Engineer: The target is large ribosomal subunit protein uL14c: MIQPQSFLNVADNTGARKLMCIRVLNSSRKQTASLGDIILGVVKEAIPNMSVKKSEIVRAVIIRTSKSTRRAKHGGMSIRFDENAAVLINKEGLPRGTRIFGPVARELRDKHFLKILSLASEVV

The starting antibody Fv, numbered sequentially along each chain, is: VH: QVQLVQSGAEVKKPGASVKVSCKASGYDFTDGQMHWVRQAPGQGLEWMGRIIVYYGGTKYAPRLQDRVTMTRDTSTSTVYMELSSLRSEDTAVYYCARDLDKTNSFYWGQGTTVTVSS VL: DVVMTQSPLSLPVTLGQPASISCKSSQSVLYPYGKSYLHWFQQRPGQSPRRLIYKASNRASGVPDRFSGSGSGTDFTLKISRVEAEDVGVYYCMQNLFDPLTFGQGTRLEIK

Structure prediction before any mutation:
């Protein structure tokens, strides 16, 4: 689960490398976020001279979590990853980068992030 | 197998427009991005722009931004590049190039010669 | 934009001898966990470019094993162990980690 002060790796080519979650952008007032949820975060590490800068406040969608996510469709099968990872998005939900690194959780399909999935190398 | 087949050579007068097509086959057309790259006679490769095929998101080289438009038609698996207000300096071979990280793919079309002369 | 700088720009080589082309990027094209998004293309006279090497060191399908790539991050090398007459042409490096993708100036390989 992702909550304020959680750290995530940025899995796109925007130049951002590390993100700290500030808040979960969910109208249901949840304090935690999971696969396919949108967060507001602050860039903690970035490549110099790229479009995204250290300390920038950004929107991101969670594509991988290290905690298990239950998939009821598969009889309680669960998925987890080796890291927490997110992809930067604009206000319209479009990816800010053109490459997405590593596998993307299929929960993003259910949450209509098809534009992100079109750039993914693998959907699991 | 991946194929990118471009439209035929064009001869244009200064001030006209040209629209080059690039028909893709052998893969899921909506995955990844298509680039356009041109090469003037005896010169290197110049990136013109790219389109993210799934949703049509474009980025263009700043030098060409006001004159170039890239579109796609998913029903025909075809990407288009239109360059307006042609000048003699636009005489080049125009390539489409398929960029897909999923399969470590970067494939070139055969090229389209555009000649701009009075 | 990431600037790709090739050297030499002209490379005359005696048939059967080795050739080496350098490509340097203005910033690292290495993504964490060891993949450099640096690729080599060959353009024979009158033809479209074709891919030789992808991600620094992987030979594309159908490319002879006399071609090899090495390097990581910012410094990359294409080697031809024994140049053949069919190798005449222009060689380009390209990075596609960052948008926009960018090319080196090209290296013209000629037989002495």
């Amino acid at each position: 689960m992702i909550q304020p002060q959680s750290f995530l790796n940025v899995a796109d080519n925007t130049g951002a490398r590390k993100l700290m979650c500030i808040r979960v952008l969910n109208s249901s007032r949840k304090q935690t976020a999971s696969l396919g949820d949108i967060i507001l975060g602050v860039v903690k590490e970035a490549i110099p001279n790229m479009s995204v800068k250290k300390s920038e406040i950004v929107r991101a969608v969670i594509i991988r979590t290290s905690k298990s996510t239950r998939r009821a469709k598969h009889g309680g099968m669960s998925i987890r990853f080796d890291e927490n990872a997110a992809v930067l998005i604009n206000k319209e939900g479009l990816p800010r980068g053109t490459r997405i690194f590593g596998p993307v959780a299929r929960e993003l399909r259910d949450k209509h992030f098809l534009k992100i999935l079109s750039l993914a190398s693998e959907v699991v | 197998q991946v194929q990118l087949v471009q439209s035929g050579a064009e001869v244009k007068k200064p001030g006209a427009s040209v629209k080059v097509s690039c028909k893709a086959s052998g893969y899921d057309f909506t995955d990844g991005q298509m680039h356009w790259v041109r090469q003037a006679p005896g010169q290197g490769l110049e990136w013109m722009g790219r389109i993210i095929v799934y949703y049509g998101g474009t980025k263009y080289a700043p030098r060409l931004q006001d004159r170039v438009t890239m579109t796609r038609d998913t029903s025909t698996s075809t990407v288009y590049m239109e360059l307006s207000s042609l000048r003699s300096e636009d005489t080049a071979v125009y390539y489409c190039a398929r960029d897909l990280d999923k399969t470590n793919s970067f494939y070139w079309g055969q090229g389209t010669t555009v000649t701009v002369s009075s | 934009d990431v600037v790709m700088t090739q050297s030499p720009l002209s490379l005359p080589v005696t048939l059967g001898q080795p050739a080496s082309i350098s490509c340097k990027s203005s910033q690292s094209v290495l993504y964490p966990y060891g993949k450099s998004y640096l690729h080599w293309f060959q353009q024979r006279p009158g033809q479209s470019p074709r891919r030789l090497i992808y991600k620094a060191s992987n030979r594309a399908s159908g490319v002879p094993d006399r071609f090899s790539g090495s390097g990581s991050g910012t410094d990359f090398t294409l080697k031809i162990s024994r140049v053949e007459a069919e190798d005449v042409g222009v060689y380009y490096c390209m990075q596609n980690l960052f948008d926009p993708l960018t090319f080196g100036q090209g290296t013209r390989l000629e037989i002495k």

Analyst: All the structures and binding effects we discuss are predicted by computation, and none is measured.

Engineer: What does heavy G32A, in CDR-H1, do?

Analyst: It is predicted to be deleterious, so the starting design remains our template. The glycine grazes target S118, while alanine makes no stable contact. Heavy T30 gains a backbone hydrogen bond to target K115, but heavy Y54 loses its packing against target S118, and heavy Y55 against target K115. Even a methyl group may shift how these loops meet the target helix.

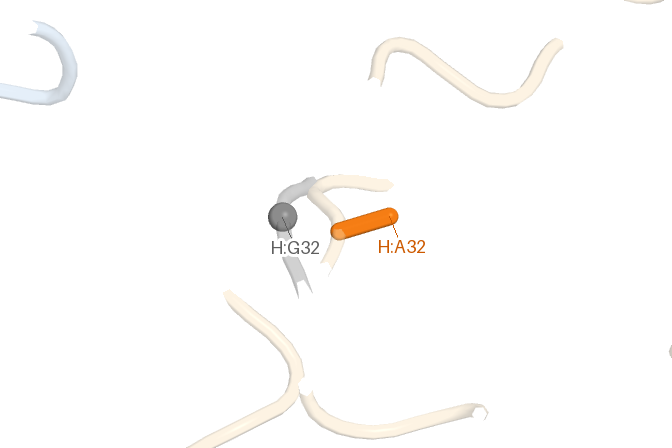
Heavy G32A, with the old binder laid onto the new pose, shows the old side chain in gray and the new in orange, with no target residue (blue in close-ups) near enough to draw. Each close-up shows one of several predicted models, with close polar atoms joined by dashes; a bond that most other predictions lack is treated as absent in the text.

Engineer: And heavy Y54E, in CDR-H2?

Analyst: The modelled interface improves, and this variant becomes the template. Tyrosine lies against L114, K115 and S118 of the target helix; glutamate keeps K115 and S118. Its negative charge plausibly suits the lysine, although no salt bridge appears. Elsewhere, heavy Q33 gains a hydrogen bond to the backbone of target T98, and heavy D101 settles against target S121.

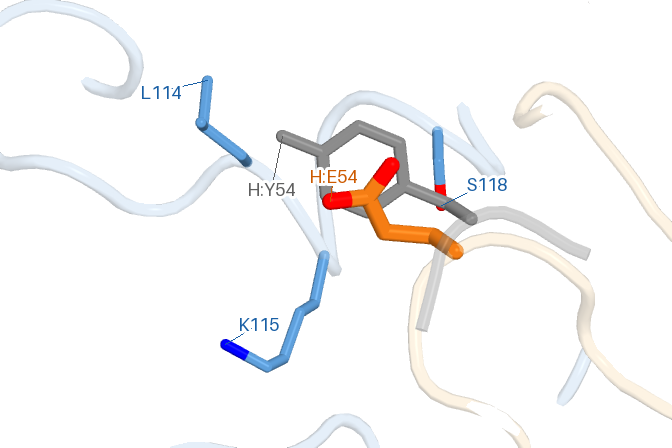
Heavy Y54E is shown with target L114, K115 and S118.

Engineer: How does heavy Q33H, in CDR-H1, fare?

Analyst: Predicted affinity decreases sharply, so glutamine stays. Histidine touches target T98 but loses the hydrogen bond to its backbone. The backbone bond between heavy G32 and target S118 also goes, as does the contact of heavy D101 with target S121. The rigid ring probably cannot place a polar group where the flexible amide does.

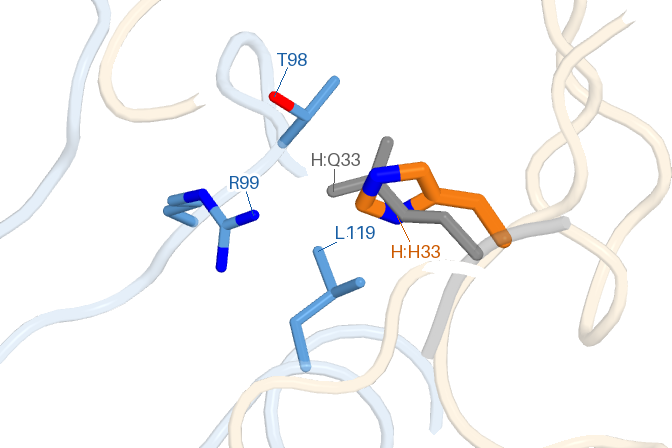
Heavy Q33H is shown with target T98, R99 and L119.

Engineer: What about light Y31F, in CDR-L1?

Analyst: That substitution is predicted to be neutral, and the template keeps tyrosine. Removing the hydroxyl removes a hydrogen bond to the backbone of target D12, while the ring still rests on target F101. That bond seems to add little, perhaps because water can satisfy the same groups.

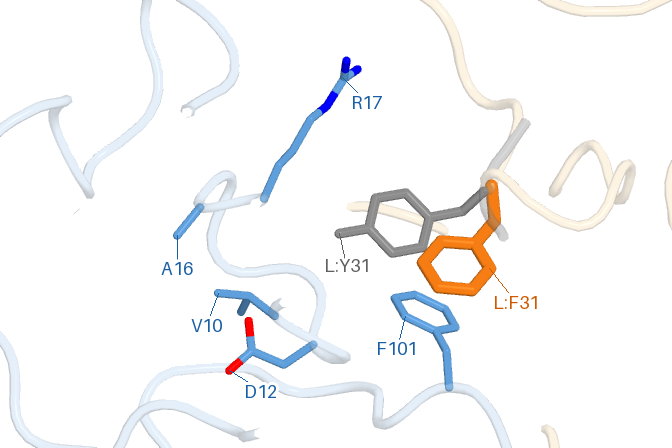
Light Y31F appears alongside target V10, D12, A16, R17 and F101.

Engineer: And light Y37A, in the same loop?

Analyst: It is predicted to be strongly deleterious and is dropped. Tyrosine lies against target R99 and F101, and an aromatic ring is a good partner for both arginine and phenylalanine. Alanine is presumably too short to cover them, but the variant cannot be placed reliably on the target, so its contacts are unknown.

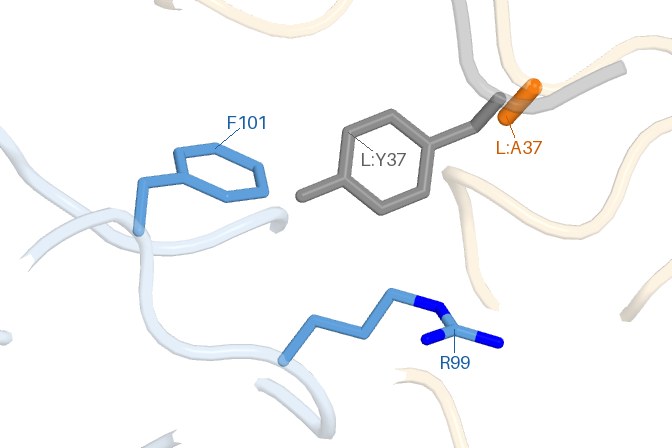
Light Y37A is shown with target R99 and F101.

Engineer: What happens with heavy K102P, in CDR-H3?

Analyst: Predicted affinity decreases greatly, so lysine stays. It sits against target S121 in the template, whereas the proline variant has no dependable binding arrangement. Proline restricts the backbone and removes its amide hydrogen, which might distort the loop, though losing the lysine side chain could matter as much.

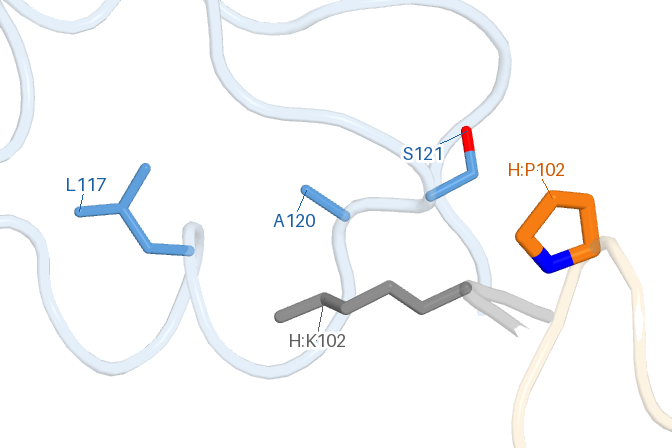
Heavy K102P is laid onto the earlier design's pose, with target L117, A120 and S121.

Engineer: And heavy K102H, at the same position?

Analyst: This too is predicted to be highly deleterious, and the template is unchanged. Again the placement is too uncertain to say what replaces the contact with target S121. Histidine lacks proline's backbone constraint, so the simpler inference from both variants is that lysine's length, flexibility or charge matters here.

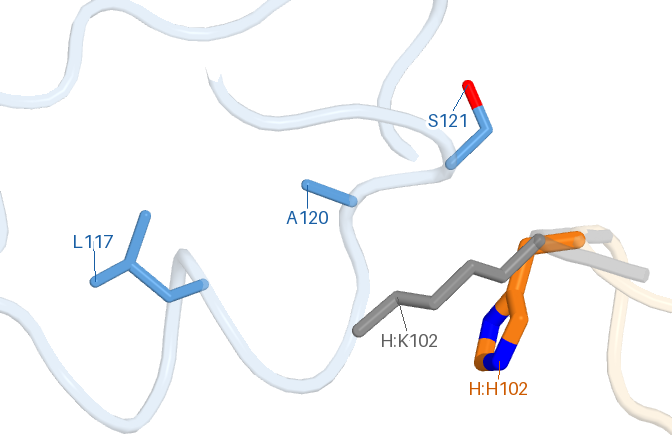
Heavy K102H is shown with target L117, A120 and S121.

Engineer: How about light P32M, in CDR-L1?

Analyst: The modelled interface deteriorates, and proline is retained. Proline fits against target F101, while methionine leaves that ring and only brushes target R64 and E83. Heavy D101 also loses contact with target S121. The compact proline may both shape the loop and supply a nonpolar surface for the phenylalanine.

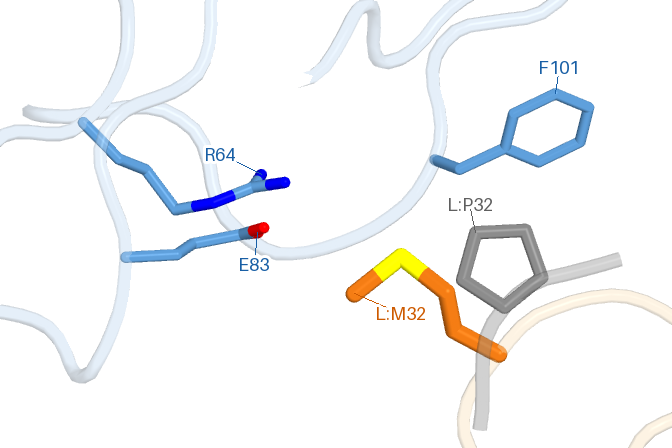
Light P32M appears with target R64, E83 and F101.

Engineer: What does heavy I52N, in CDR-H2, do?

Analyst: It brings a large decrease in predicted affinity, so isoleucine stays. In this template it makes only glancing contact with target T98 and L119, yet the asparagine variant yields no trustworthy complex. Such light contacts do not explain the size of the loss. Possibly a polar amide is poorly tolerated beside the leucine, or isoleucine supports its own loop.

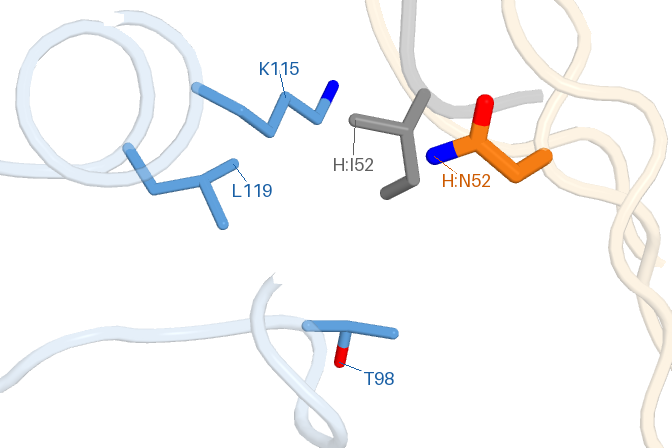
Heavy I52N is shown with target T98, K115 and L119.

Engineer: And heavy D28N, in CDR-H1?

Analyst: It is predicted to be beneficial and joins heavy Y54E in the template. Neither aspartate nor asparagine touches the target consistently, so the contacts offer no explanation. The substitution removes a negative charge while keeping nearly the same shape, which could affect the loop or longer-range electrostatics.

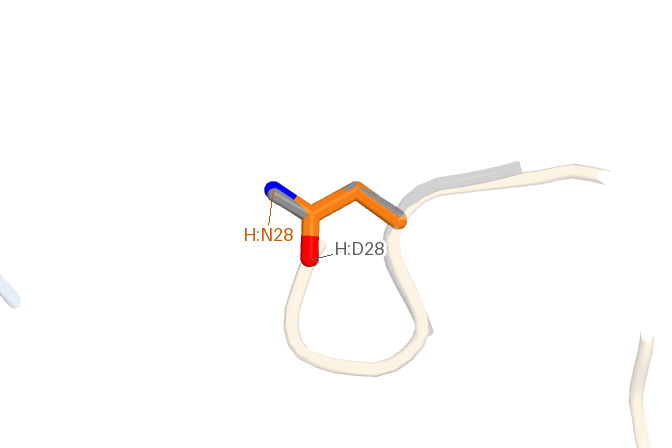
Heavy D28N is shown with no target residue close enough to draw.

Engineer: How does light L97E, in CDR-L3, fare?

Analyst: Predicted affinity decreases, and leucine is kept. Both residues hydrogen-bond through their backbone to target N13 and lie against target F101. The visible loss is elsewhere, as heavy I52 comes away from target T98 and L119. A carboxylate may be costly to shield from water beside a phenyl ring, and could shift the whole fit.

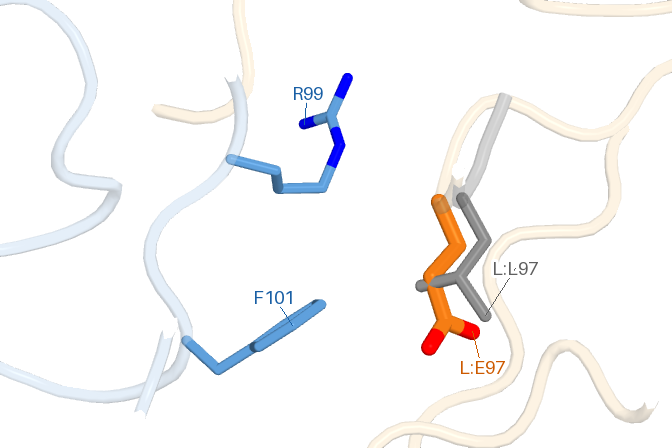
Light L97E is shown with target R99 and F101.

Engineer: What about heavy G32P, back in CDR-H1?

Analyst: The modelled interface deteriorates severely, so glycine stays. In this template, glycine makes a backbone-to-backbone hydrogen bond with target S118; proline has no lasting contact. Heavy Q33 gains packing against target T98, but heavy I52, E54 and Y55 lose theirs against target L119, S118 and P95, respectively. Together with the alanine variant, this suggests that a close approach to the helix needs glycine's small size or backbone freedom.

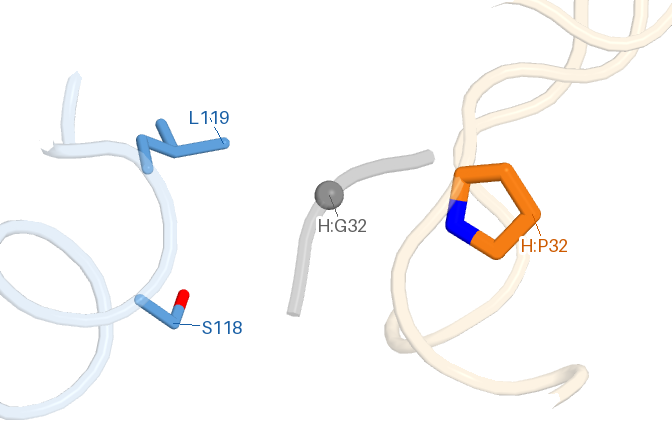
Heavy G32P appears with target S118 and L119.

Engineer: And light F98I, in CDR-L3?

Analyst: It is predicted to be strongly deleterious and is not carried forward. Isoleucine touches target I47 and M50 just as phenylalanine does, so the contact partners do not account for the loss. The broad, flat ring may cover this hydrophobic patch more fully than a smaller, branched side chain.

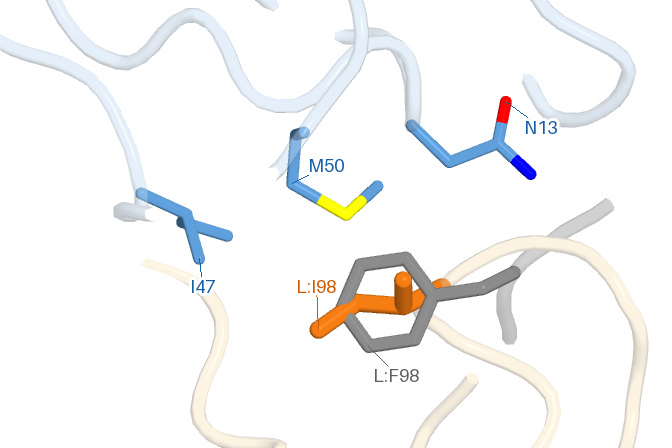
Light F98I is shown with target N13, I47 and M50.

Engineer: What does light L97Y do next door?

Analyst: Predicted affinity is essentially unchanged, so the template keeps leucine. Tyrosine preserves the backbone hydrogen bond to target N13 and the packing against target F101. Light Y31 gains a hydrogen bond to target R64, with no net benefit. Position 97 seems to accept a bulky uncharged side chain more readily than glutamate.

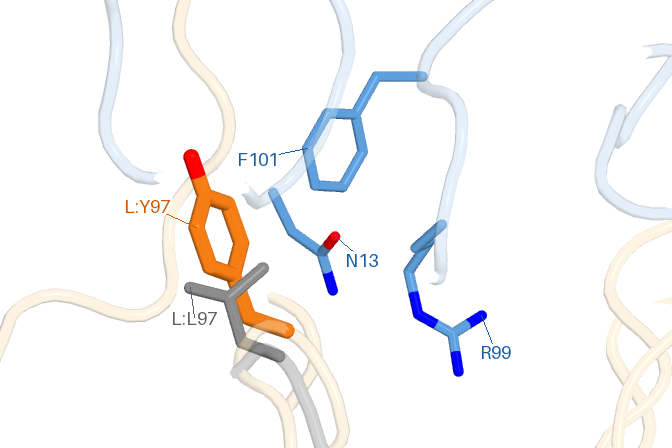
Light L97Y is shown with target N13, R99 and F101.

Engineer: How about heavy R50D, in CDR-H2?

Analyst: Predicted affinity decreases steeply, and arginine remains. It only skims target T98, but with aspartate there is no reliable bound structure. That faint contact cannot explain so large an effect. Reversing the charge and shortening the side chain might disturb the antibody's own loop arrangement.

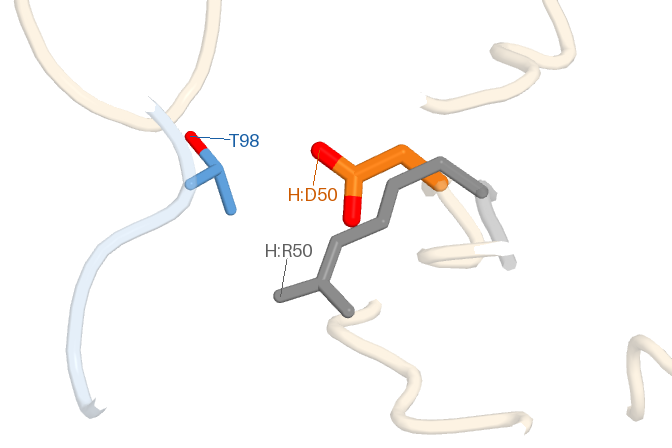
Heavy R50D appears beside target T98.

Engineer: And light Y31D, in CDR-L1?

Analyst: Predicted affinity increases, and the variant becomes the template. Tyrosine at this stage simply rests against target F101, as does aspartate. The gains come from its neighbours: light P32 now packs against target F101, and light Y33 hydrogen-bonds to target R64 and E83. Since phenylalanine here is neutral, the smaller size or negative charge of aspartate may be what lets the loop settle closer.

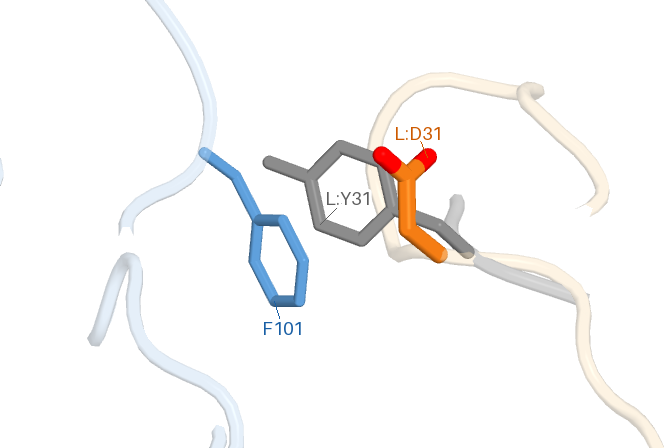
Light Y31D is shown with target F101.

Engineer: Which design is best overall?

Analyst: The one carrying heavy D28N, heavy Y54E and light Y31D. Its modelled interface is greatly improved over the start and is predicted with confidence.

Its sequence is: VH: QVQLVQSGAEVKKPGASVKVSCKASGYNFTDGQMHWVRQAPGQGLEWMGRIIVEYGGTKYAPRLQDRVTMTRDTSTSTVYMELSSLRSEDTAVYYCARDLDKTNSFYWGQGTTVTVSS VL: DVVMTQSPLSLPVTLGQPASISCKSSQSVLDPYGKSYLHWFQQRPGQSPRRLIYKASNRASGVPDRFSGSGSGTDFTLKISRVEAEDVGVYYCMQNLFDPLTFGQGTRLEIK

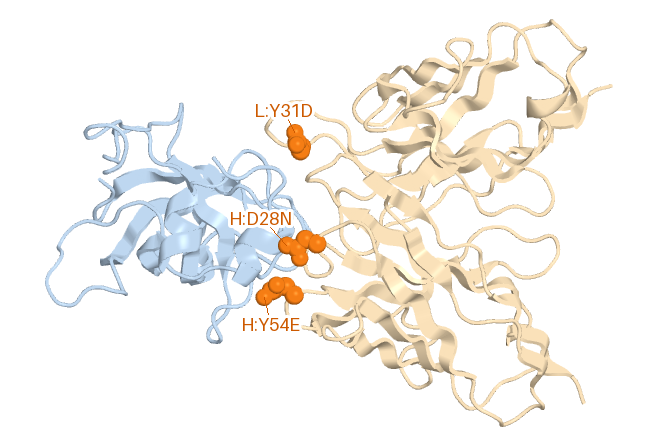
The whole final complex shows the target in pale blue and the binder in pale orange, with side chains that differ from the start as orange spheres.

Engineer: What does this target want from a binder?

Analyst: The predictions favor surrounding target R99 and F101. Acidic heavy D99 and D101 form salt bridges with the arginine, light N96 adds a backbone hydrogen bond, and aromatic light Y37 spans both target residues. Around the phenylalanine, they favor aspartate at light 31, proline at light 32 and leucine or tyrosine at light 97, with light Y33 reaching target R64 and E83. Target I47 and M50 appear to prefer the ring of light F98.

At the target helix and nearby T98, they favor glycine at heavy 32, a hydrogen-bonding glutamine at heavy 33, hydrophobic heavy I52, and glutamate at heavy 54 beside target K115. Heavy R50, K102 and N28 are also preferred, for reasons their contacts leave unclear.

They disfavor adding a side chain at heavy 32, removing the rings at light 37 or 98, putting asparagine at heavy 52 or glutamate at light 97, and replacing the basic heavy R50 or K102. Sparse contact with the target does not mean a position is free to change.